# Fitting a minibinder to a mixed polar and nonpolar surface

A site that mixes leucines and aromatic rings with histidines and charged groups poses a chemical problem: a binder must cover the nonpolar surface while leaving the polar groups either a partner or access to water. Here that site belongs to a glycine-rich domain-containing protein-like sequence from a Planctomycetaceae bacterium, and the binder is an 88-residue miniprotein.

Target sequence: MHSSPLPTTKNFENGSLAEELLEMYPVLGDKIATALNCPPEETRRALSEVLRFLFLSCEHGRPLTPSLVVDLAWHEWILFTRAYAKFCQTQFGRYMHHTPGGGSEENVNRYQRTLELYESRFGTPNSTYWPPVRSECGACEALNPP

Starting binder: QSILSPEQFRREAAYFRYSSAFLPSPETTDEEIRRRLEEQGVPADSRAGRALRAAVQRLGSEDEEEGLRAYAEFSSLVRAFYEAAVNR

The predicted pose of the binder on its target:
Amino acid sequence: MHSSPLPTTKNFENGSLAEELLEMYPVLGDKIATALNCPPEETRRALSEVLRFLFLSCEHGRPLTPSLVVDLAWHEWILFTRAYAKFCQTQFGRYMHHTPGGGSEENVNRYQRTLELYESRFGTPNSTYWPPVRSECGACEALNPP
Amino acid sequence: QSILSPEQFRREAAYFRYSSAFLPSPETTDEEIRRRLEEQGVPADSRAGRALRAAVQRLGSEDEEEGLRAYAEFSSLVRAFYEAAVNR
């Protein structure tokens, strides 16, 4: 267990944390929208999916792999380095690192595990942000070249 | 239904993999950033290498405007590094 309060699924169910962050850091919303080429209303949802992924990663304690969409938004969040570090410390009691994935087969397995954990905690993943294993997920495509 | 078109998906995935090497954490030292630059074919003591190392240092600024400027510079430099790498 980490030294801070334990995170709970409820804290990550409704997107309120993401909304608070975007109100505090409006430029983050602009950067996410640019990275995803999406309208502003999608940035709250994209960031909330990043936060859910971080929660699952903290709870699971072993490497997980996000979708490409989530990973692009997470990349922009990390670059707000003070805000990201403070959020991680407050929510998880430790910094949530972005580490390079393993080999191709390992990343497919981690993504499948992420989807399974997601479903157990939050219900059916929205395929816009969490495509099925054998489709448009960036990590999964990298792992199964023709 | 997808946020990214198939072509944009391929391009962004490649850029993302490239740029991930430069993401700092609170524990990232200047020596590590220098090593990452060299691994990606950017001489750490070149003008561009020094600019990236300075931008990384400034990302953590307590001054929000300085941090945002560093963010913009970091992103612009990494994108330029990527474009040079794929367009040569």

All structures and binding outcomes here are computer predictions, not measurements. Each candidate is made by editing the incumbent, the best design so far, and is compared with it.

## The histidine patch and target Thr81

The binder bearing S20L is predicted to stick to the target less well than the starting design. Binder Ser20, in helix 1, only grazes target His75 and His98. Leucine rests against His98, but binder Ala13 loses its contact with target Leu68, so the added bulk may shift the helix.

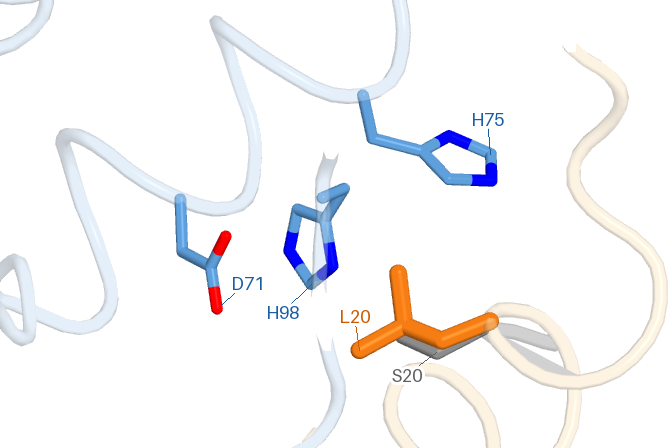
S20L near target Asp71, His75 and His98, with the old side chain gray, the new one orange and target residues blue. Throughout, dashed lines are the polar contacts of just the one model drawn; only those that persist from model to model count as bonds in the text.

Q1F/L23Q pushes predicted binding sharply downward. At the binder's tip, Phe1 finds target Cys38, Pro39 and Glu42. Binder Leu23, in a loop, nestles among target His75, Ile78, Leu79 and His98, whereas glutamine keeps only Ile78, and binder Ser19 loses its hydrogen bond to His75. Lost nonpolar packing is a plausible cause, though neither edit is tested alone.

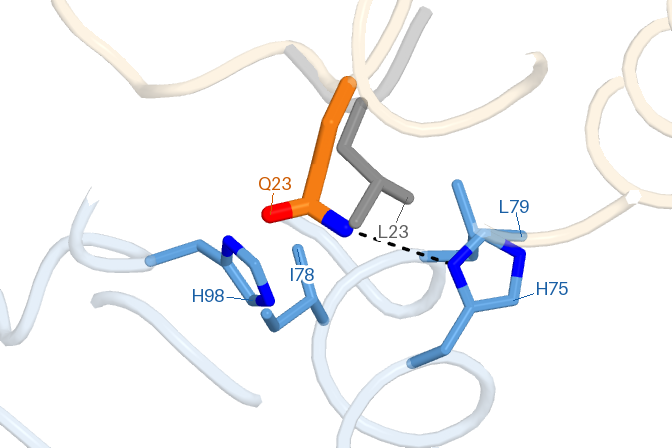
L23Q beside target His75, Ile78, Leu79 and His98.

For L59N, the forecast is a large impairment. Binder Leu59, in helix 3, lies against target Thr81 and hydrogen-bonds to it through the backbone. Asparagine bonds to Thr81 and the backbone of target Leu79, but the packing disappears, as does the bond from binder Gly60 to Thr81. The new polar contacts apparently cannot repay these losses.

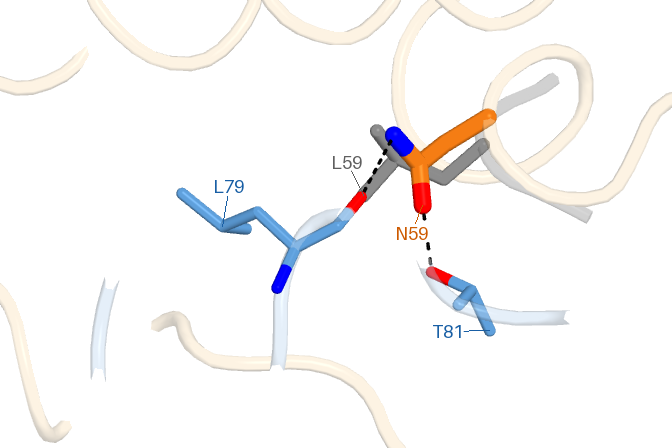
L59N beside target Leu79 and Thr81.

## From target Glu76 to His97

After S75K, predicted affinity is higher. Binder Ser75, in helix 4, scarcely reaches target Leu79, while the longer, positively charged lysine forms a salt bridge with target Glu76. That pairing probably explains the gain. Elsewhere, binder Ser20 replaces Ser19 as the hydrogen-bond partner of target His75, and binder Ala13 leaves target Leu68. This candidate becomes the incumbent.

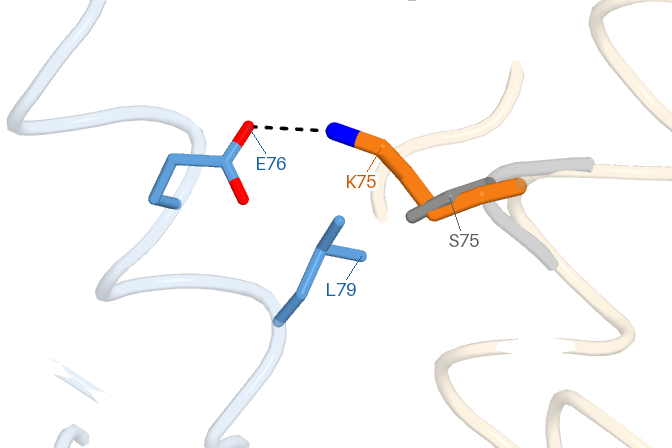
S75K beside target Glu76 and Leu79.

The modelled complex with the G60L variant is less tight than the incumbent's. Binder Gly60, in helix 3, makes a backbone hydrogen bond to target Thr81. Leucine trades it for side-chain contact, while binder Leu59 loses its own packing there and binder Ser20 its bond to target His75. Glycine's small size may be what lets the backbone approach.

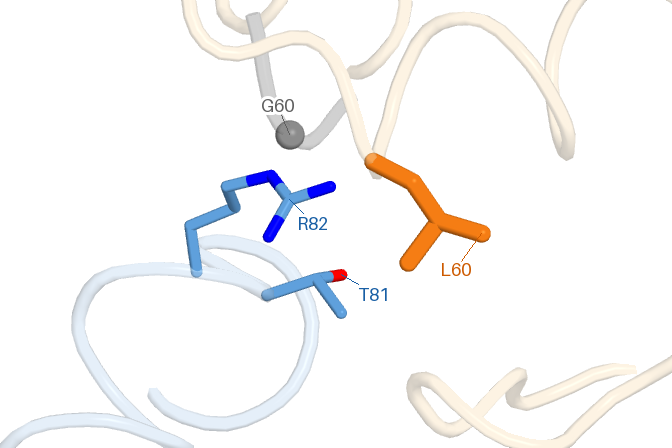
G60L beside target Thr81 and Arg82.

It would seem that E27Q leaves computed affinity about where it was. Glutamate and glutamine at this binder loop position both merely brush target His97, so removing the charge disturbs little. The edit is not kept.

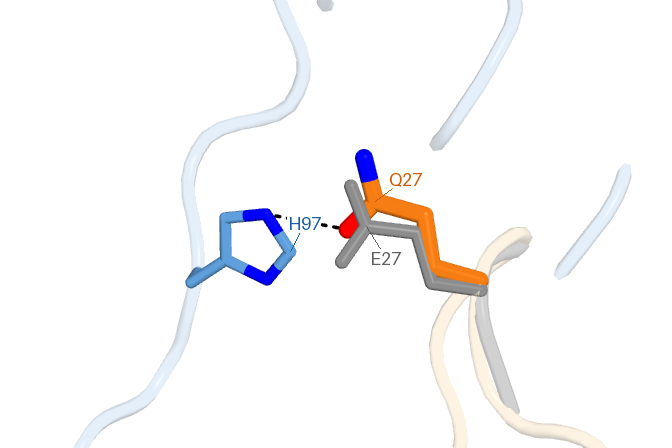
E27Q beside target His97.

## Around target Leu79 and Thr81

The binder bearing L59A is expected to stick far less well than the incumbent. Alanine retains the backbone hydrogen bond to target Thr81 but loses the packing, and a new contact between binder Ile3 and target Cys38 does not compensate. Together with L59N, this suggests that the leucine side chain itself matters.

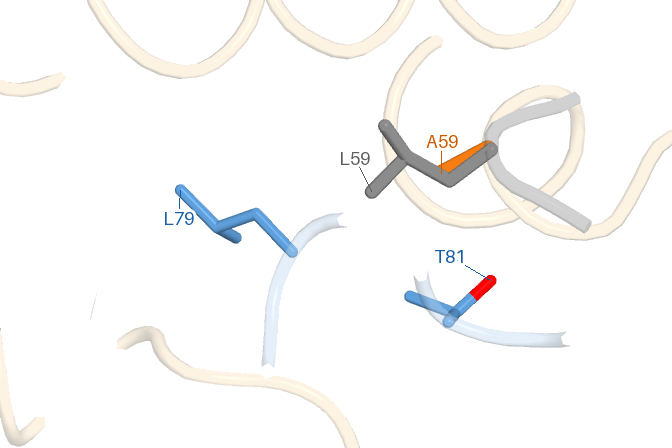
L59A beside target Leu79 and Thr81.

F74I drives predicted binding steeply downward. Binder Phe74, in helix 4, leans on target Leu79, whereas the shorter, branched isoleucine makes no lasting target contact. Binder Gly60 also loses its bond to target Thr81, and binder Glu62 its packing and salt bridge with target Arg82. The ring may therefore help position neighboring parts of the binder.

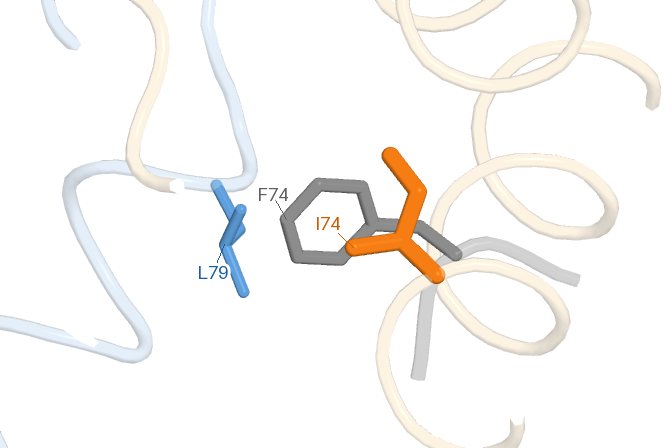
F74I beside target Leu79.

## The amino terminus and the loop after helix 1

S2G is a probable wash in the predictions. Binder Ser2 lies at the fringe of target Val69 and Thr128, and glycine gives up only that marginal contact. The incumbent stays.

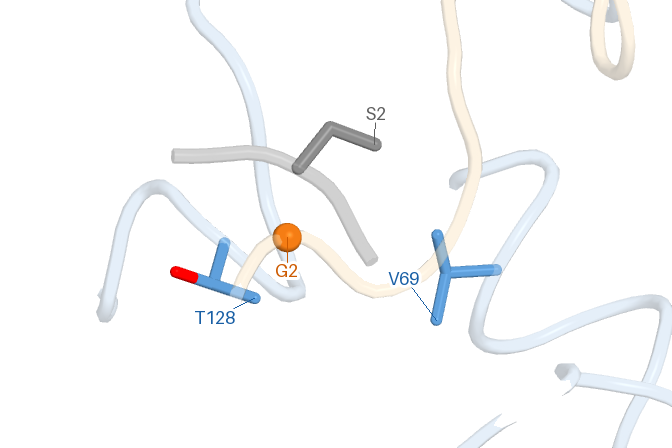
S2G near target Val69 and Thr128.

After S20R/L23E, computed affinity is lower. Binder Arg20 abandons serine's bond to target His75, lying against target His98 and bonding to the backbone of target Thr99. Binder Glu23 hydrogen-bonds to His75 and His98 and retains much of leucine's packing, but not that with target Leu79. The cost of partly burying a charge may outweigh the new bonds, although either edit could be responsible.

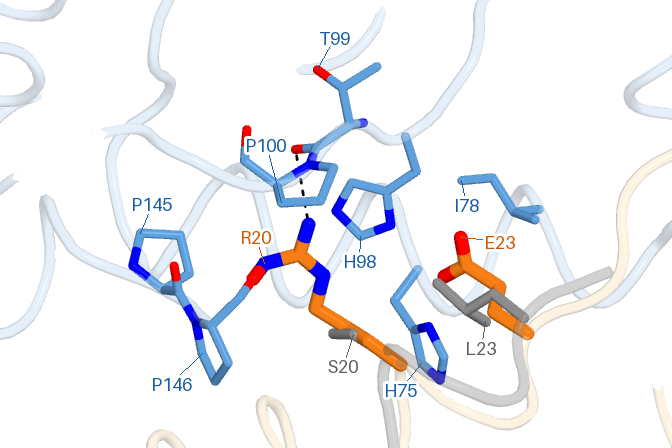
S20R/L23E with target residues including His75, Ile78, His98 and Thr99.

The S25G variant is modelled to bind about as tightly as the incumbent, and is not kept. Binder Ser25 rests on target Tyr95, which glycine hardly reaches. This loop contact appears to contribute little.

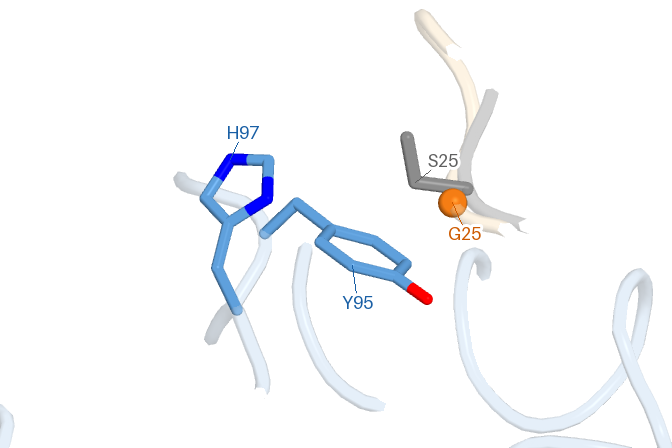
S25G near target Tyr95 and His97.

## The helical faces and their flanking loops

It would seem that Q1N/L68F leaves predicted affinity lower. Binder Asn1 lacks the backbone bond that Gln1 makes to target Thr128. In binder helix 4, Phe68 touches target Val27 and Phe80 just as leucine does, while the salt bridge from binder Glu62 to target Arg82 is lost. The larger ring gains no new partner, but the effects of the edits cannot be separated.

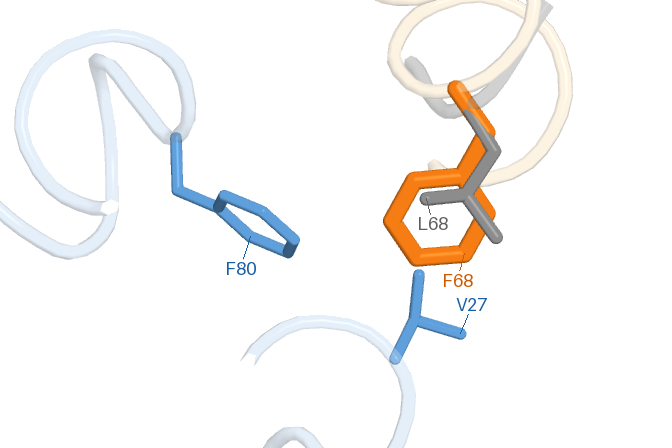
Binder edit L68F beside target Val27 and Phe80.

The binder bearing F16Y/L59Y is predicted to hold the target far more weakly than the incumbent does. In helix 1, binder Tyr16 keeps phenylalanine's contact with target Leu72, adds target His75 and hydrogen-bonds to target Glu76. Binder Tyr59 keeps the Thr81 contacts and reaches target Leu79, but binder Gly60 loses its bond to Thr81. A ring may crowd that close approach, though the contacts alone do not explain so large a drop.

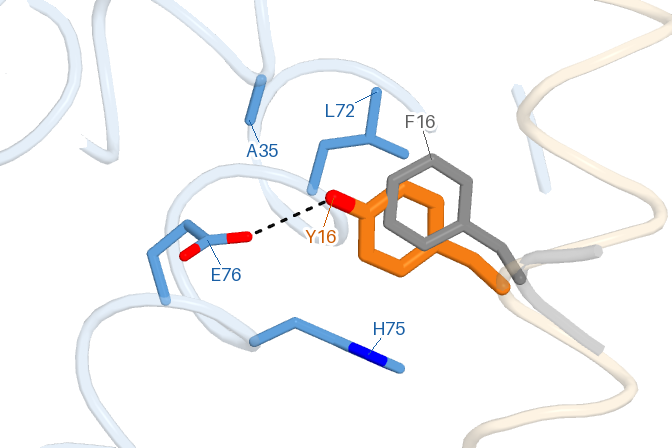
F16Y near target Ala35, Leu72, His75 and Glu76.

L23D/K75M pushes computed binding far downward. Binder Asp23 hydrogen-bonds to target His75 and His98 but forfeits all of leucine's packing. Binder Met75 lies against target His75 and Leu79 and, being uncharged, cannot keep the salt bridge to target Glu76. Both losses may contribute.

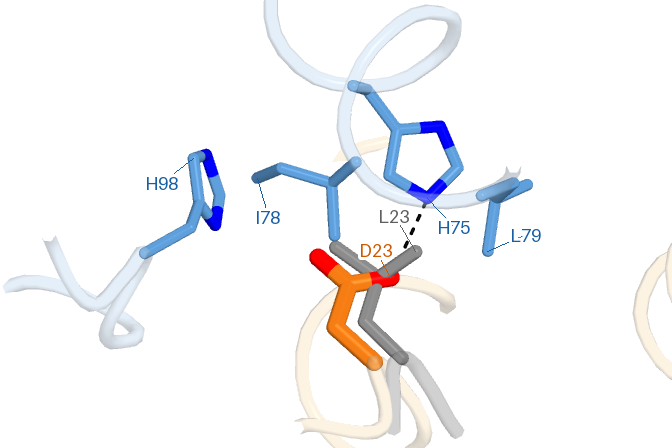
L23D beside target His75, Ile78, Leu79 and His98.

For F16Q/K75N, the prediction is a probable wash. Binder Asn75 loses the salt bridge to target Glu76. Binder Gln16, however, extends beyond target Leu72 to touch target Leu68, Asp71 and His75, hydrogen-bonding to Asp71 and His75. Gains here may offset the missing lysine, although contacts also shift elsewhere. The incumbent still carries only S75K.

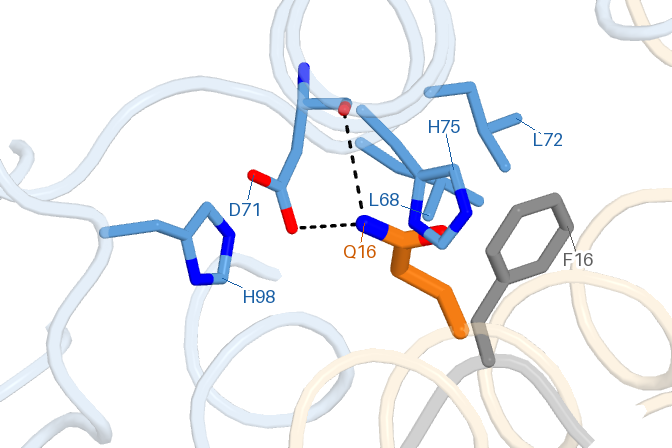
F16Q with target residues including Leu68, Asp71, Leu72 and His75.

## The amino terminus and helix 1

After Q1I, predicted affinity is about the same, and the edit is not kept. Binder Ile1 loses the backbone bond to target Thr128 and finds no stable replacement. That bond thus seems dispensable, which makes L68F the likelier cause of the decline with Q1N/L68F.

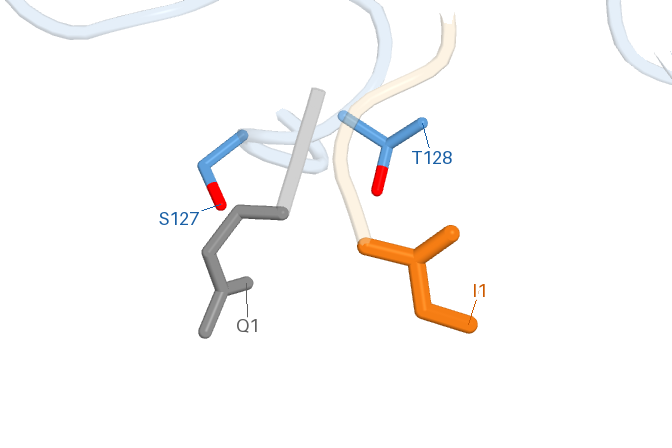
Q1I near target Ser127 and Thr128.

The modelled complex with the F9Y/F16L variant is tighter than the incumbent's. In helix 1, binder Phe9 contacts target Leu68, Leu72, Ala139 and Leu143, whereas tyrosine settles on target Leu68 and Val69. Binder Leu16 keeps target Leu72 and adds target Asp71 and His75, although binder Ser20 loses its bond to His75. The pair may seat the helix more snugly, but neither edit can be credited alone. Both are carried forward.

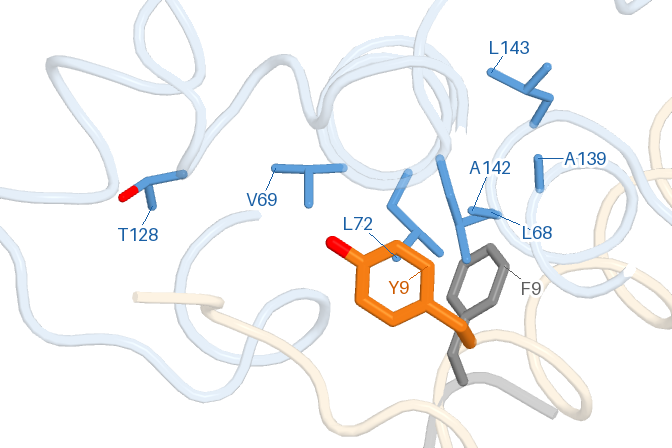
F9Y with target residues including Leu68, Val69, Leu72, Ala139 and Leu143.

## The interface as a whole

The best design overall is F9Y/F16L/S75K. It is predicted to bind far better than the starting design, and its interface is modelled with confidence.

Final binder: QSILSPEQYRREAAYLRYSSAFLPSPETTDEEIRRRLEEQGVPADSRAGRALRAAVQRLGSEDEEEGLRAYAEFKSLVRAFYEAAVNR

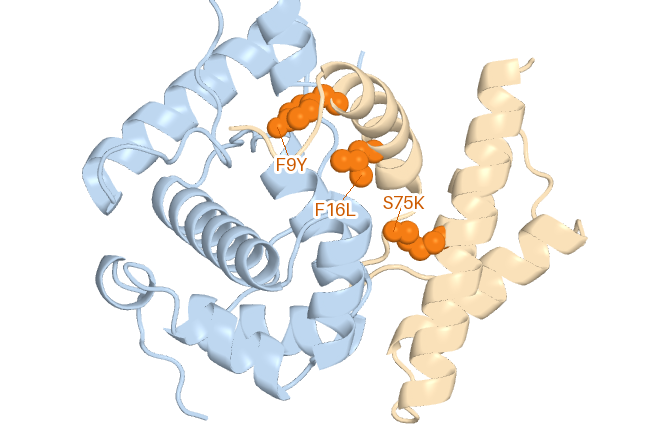
The final complex, with the target pale blue, the binder pale orange and the side chains changed by F9Y/F16L/S75K as orange spheres.

The predictions favor nonpolar cover for the target's surface from His75 to Thr81, supplied by binder Leu59, Phe74 and, on the evidence of paired edits, Leu23. They also favor glycine at binder position 60, where the backbone meets target Thr81, and a long, positive side chain at position 75, opposite target Glu76. On helix 1, binder Tyr9 and Leu16 are favored together, and leucine remains the safer choice at binder position 68.

Binder positions 1, 2, 25 and 27 tolerate the single edits tried but gain nothing from them. The predictions argue against polar or acidic replacements for binder Leu23, extra bulk at positions 20 and 60, and changes to the size or shape of binder Leu59 and Phe74. On this surface, new hydrogen bonds appear to be a poor trade for established nonpolar packing.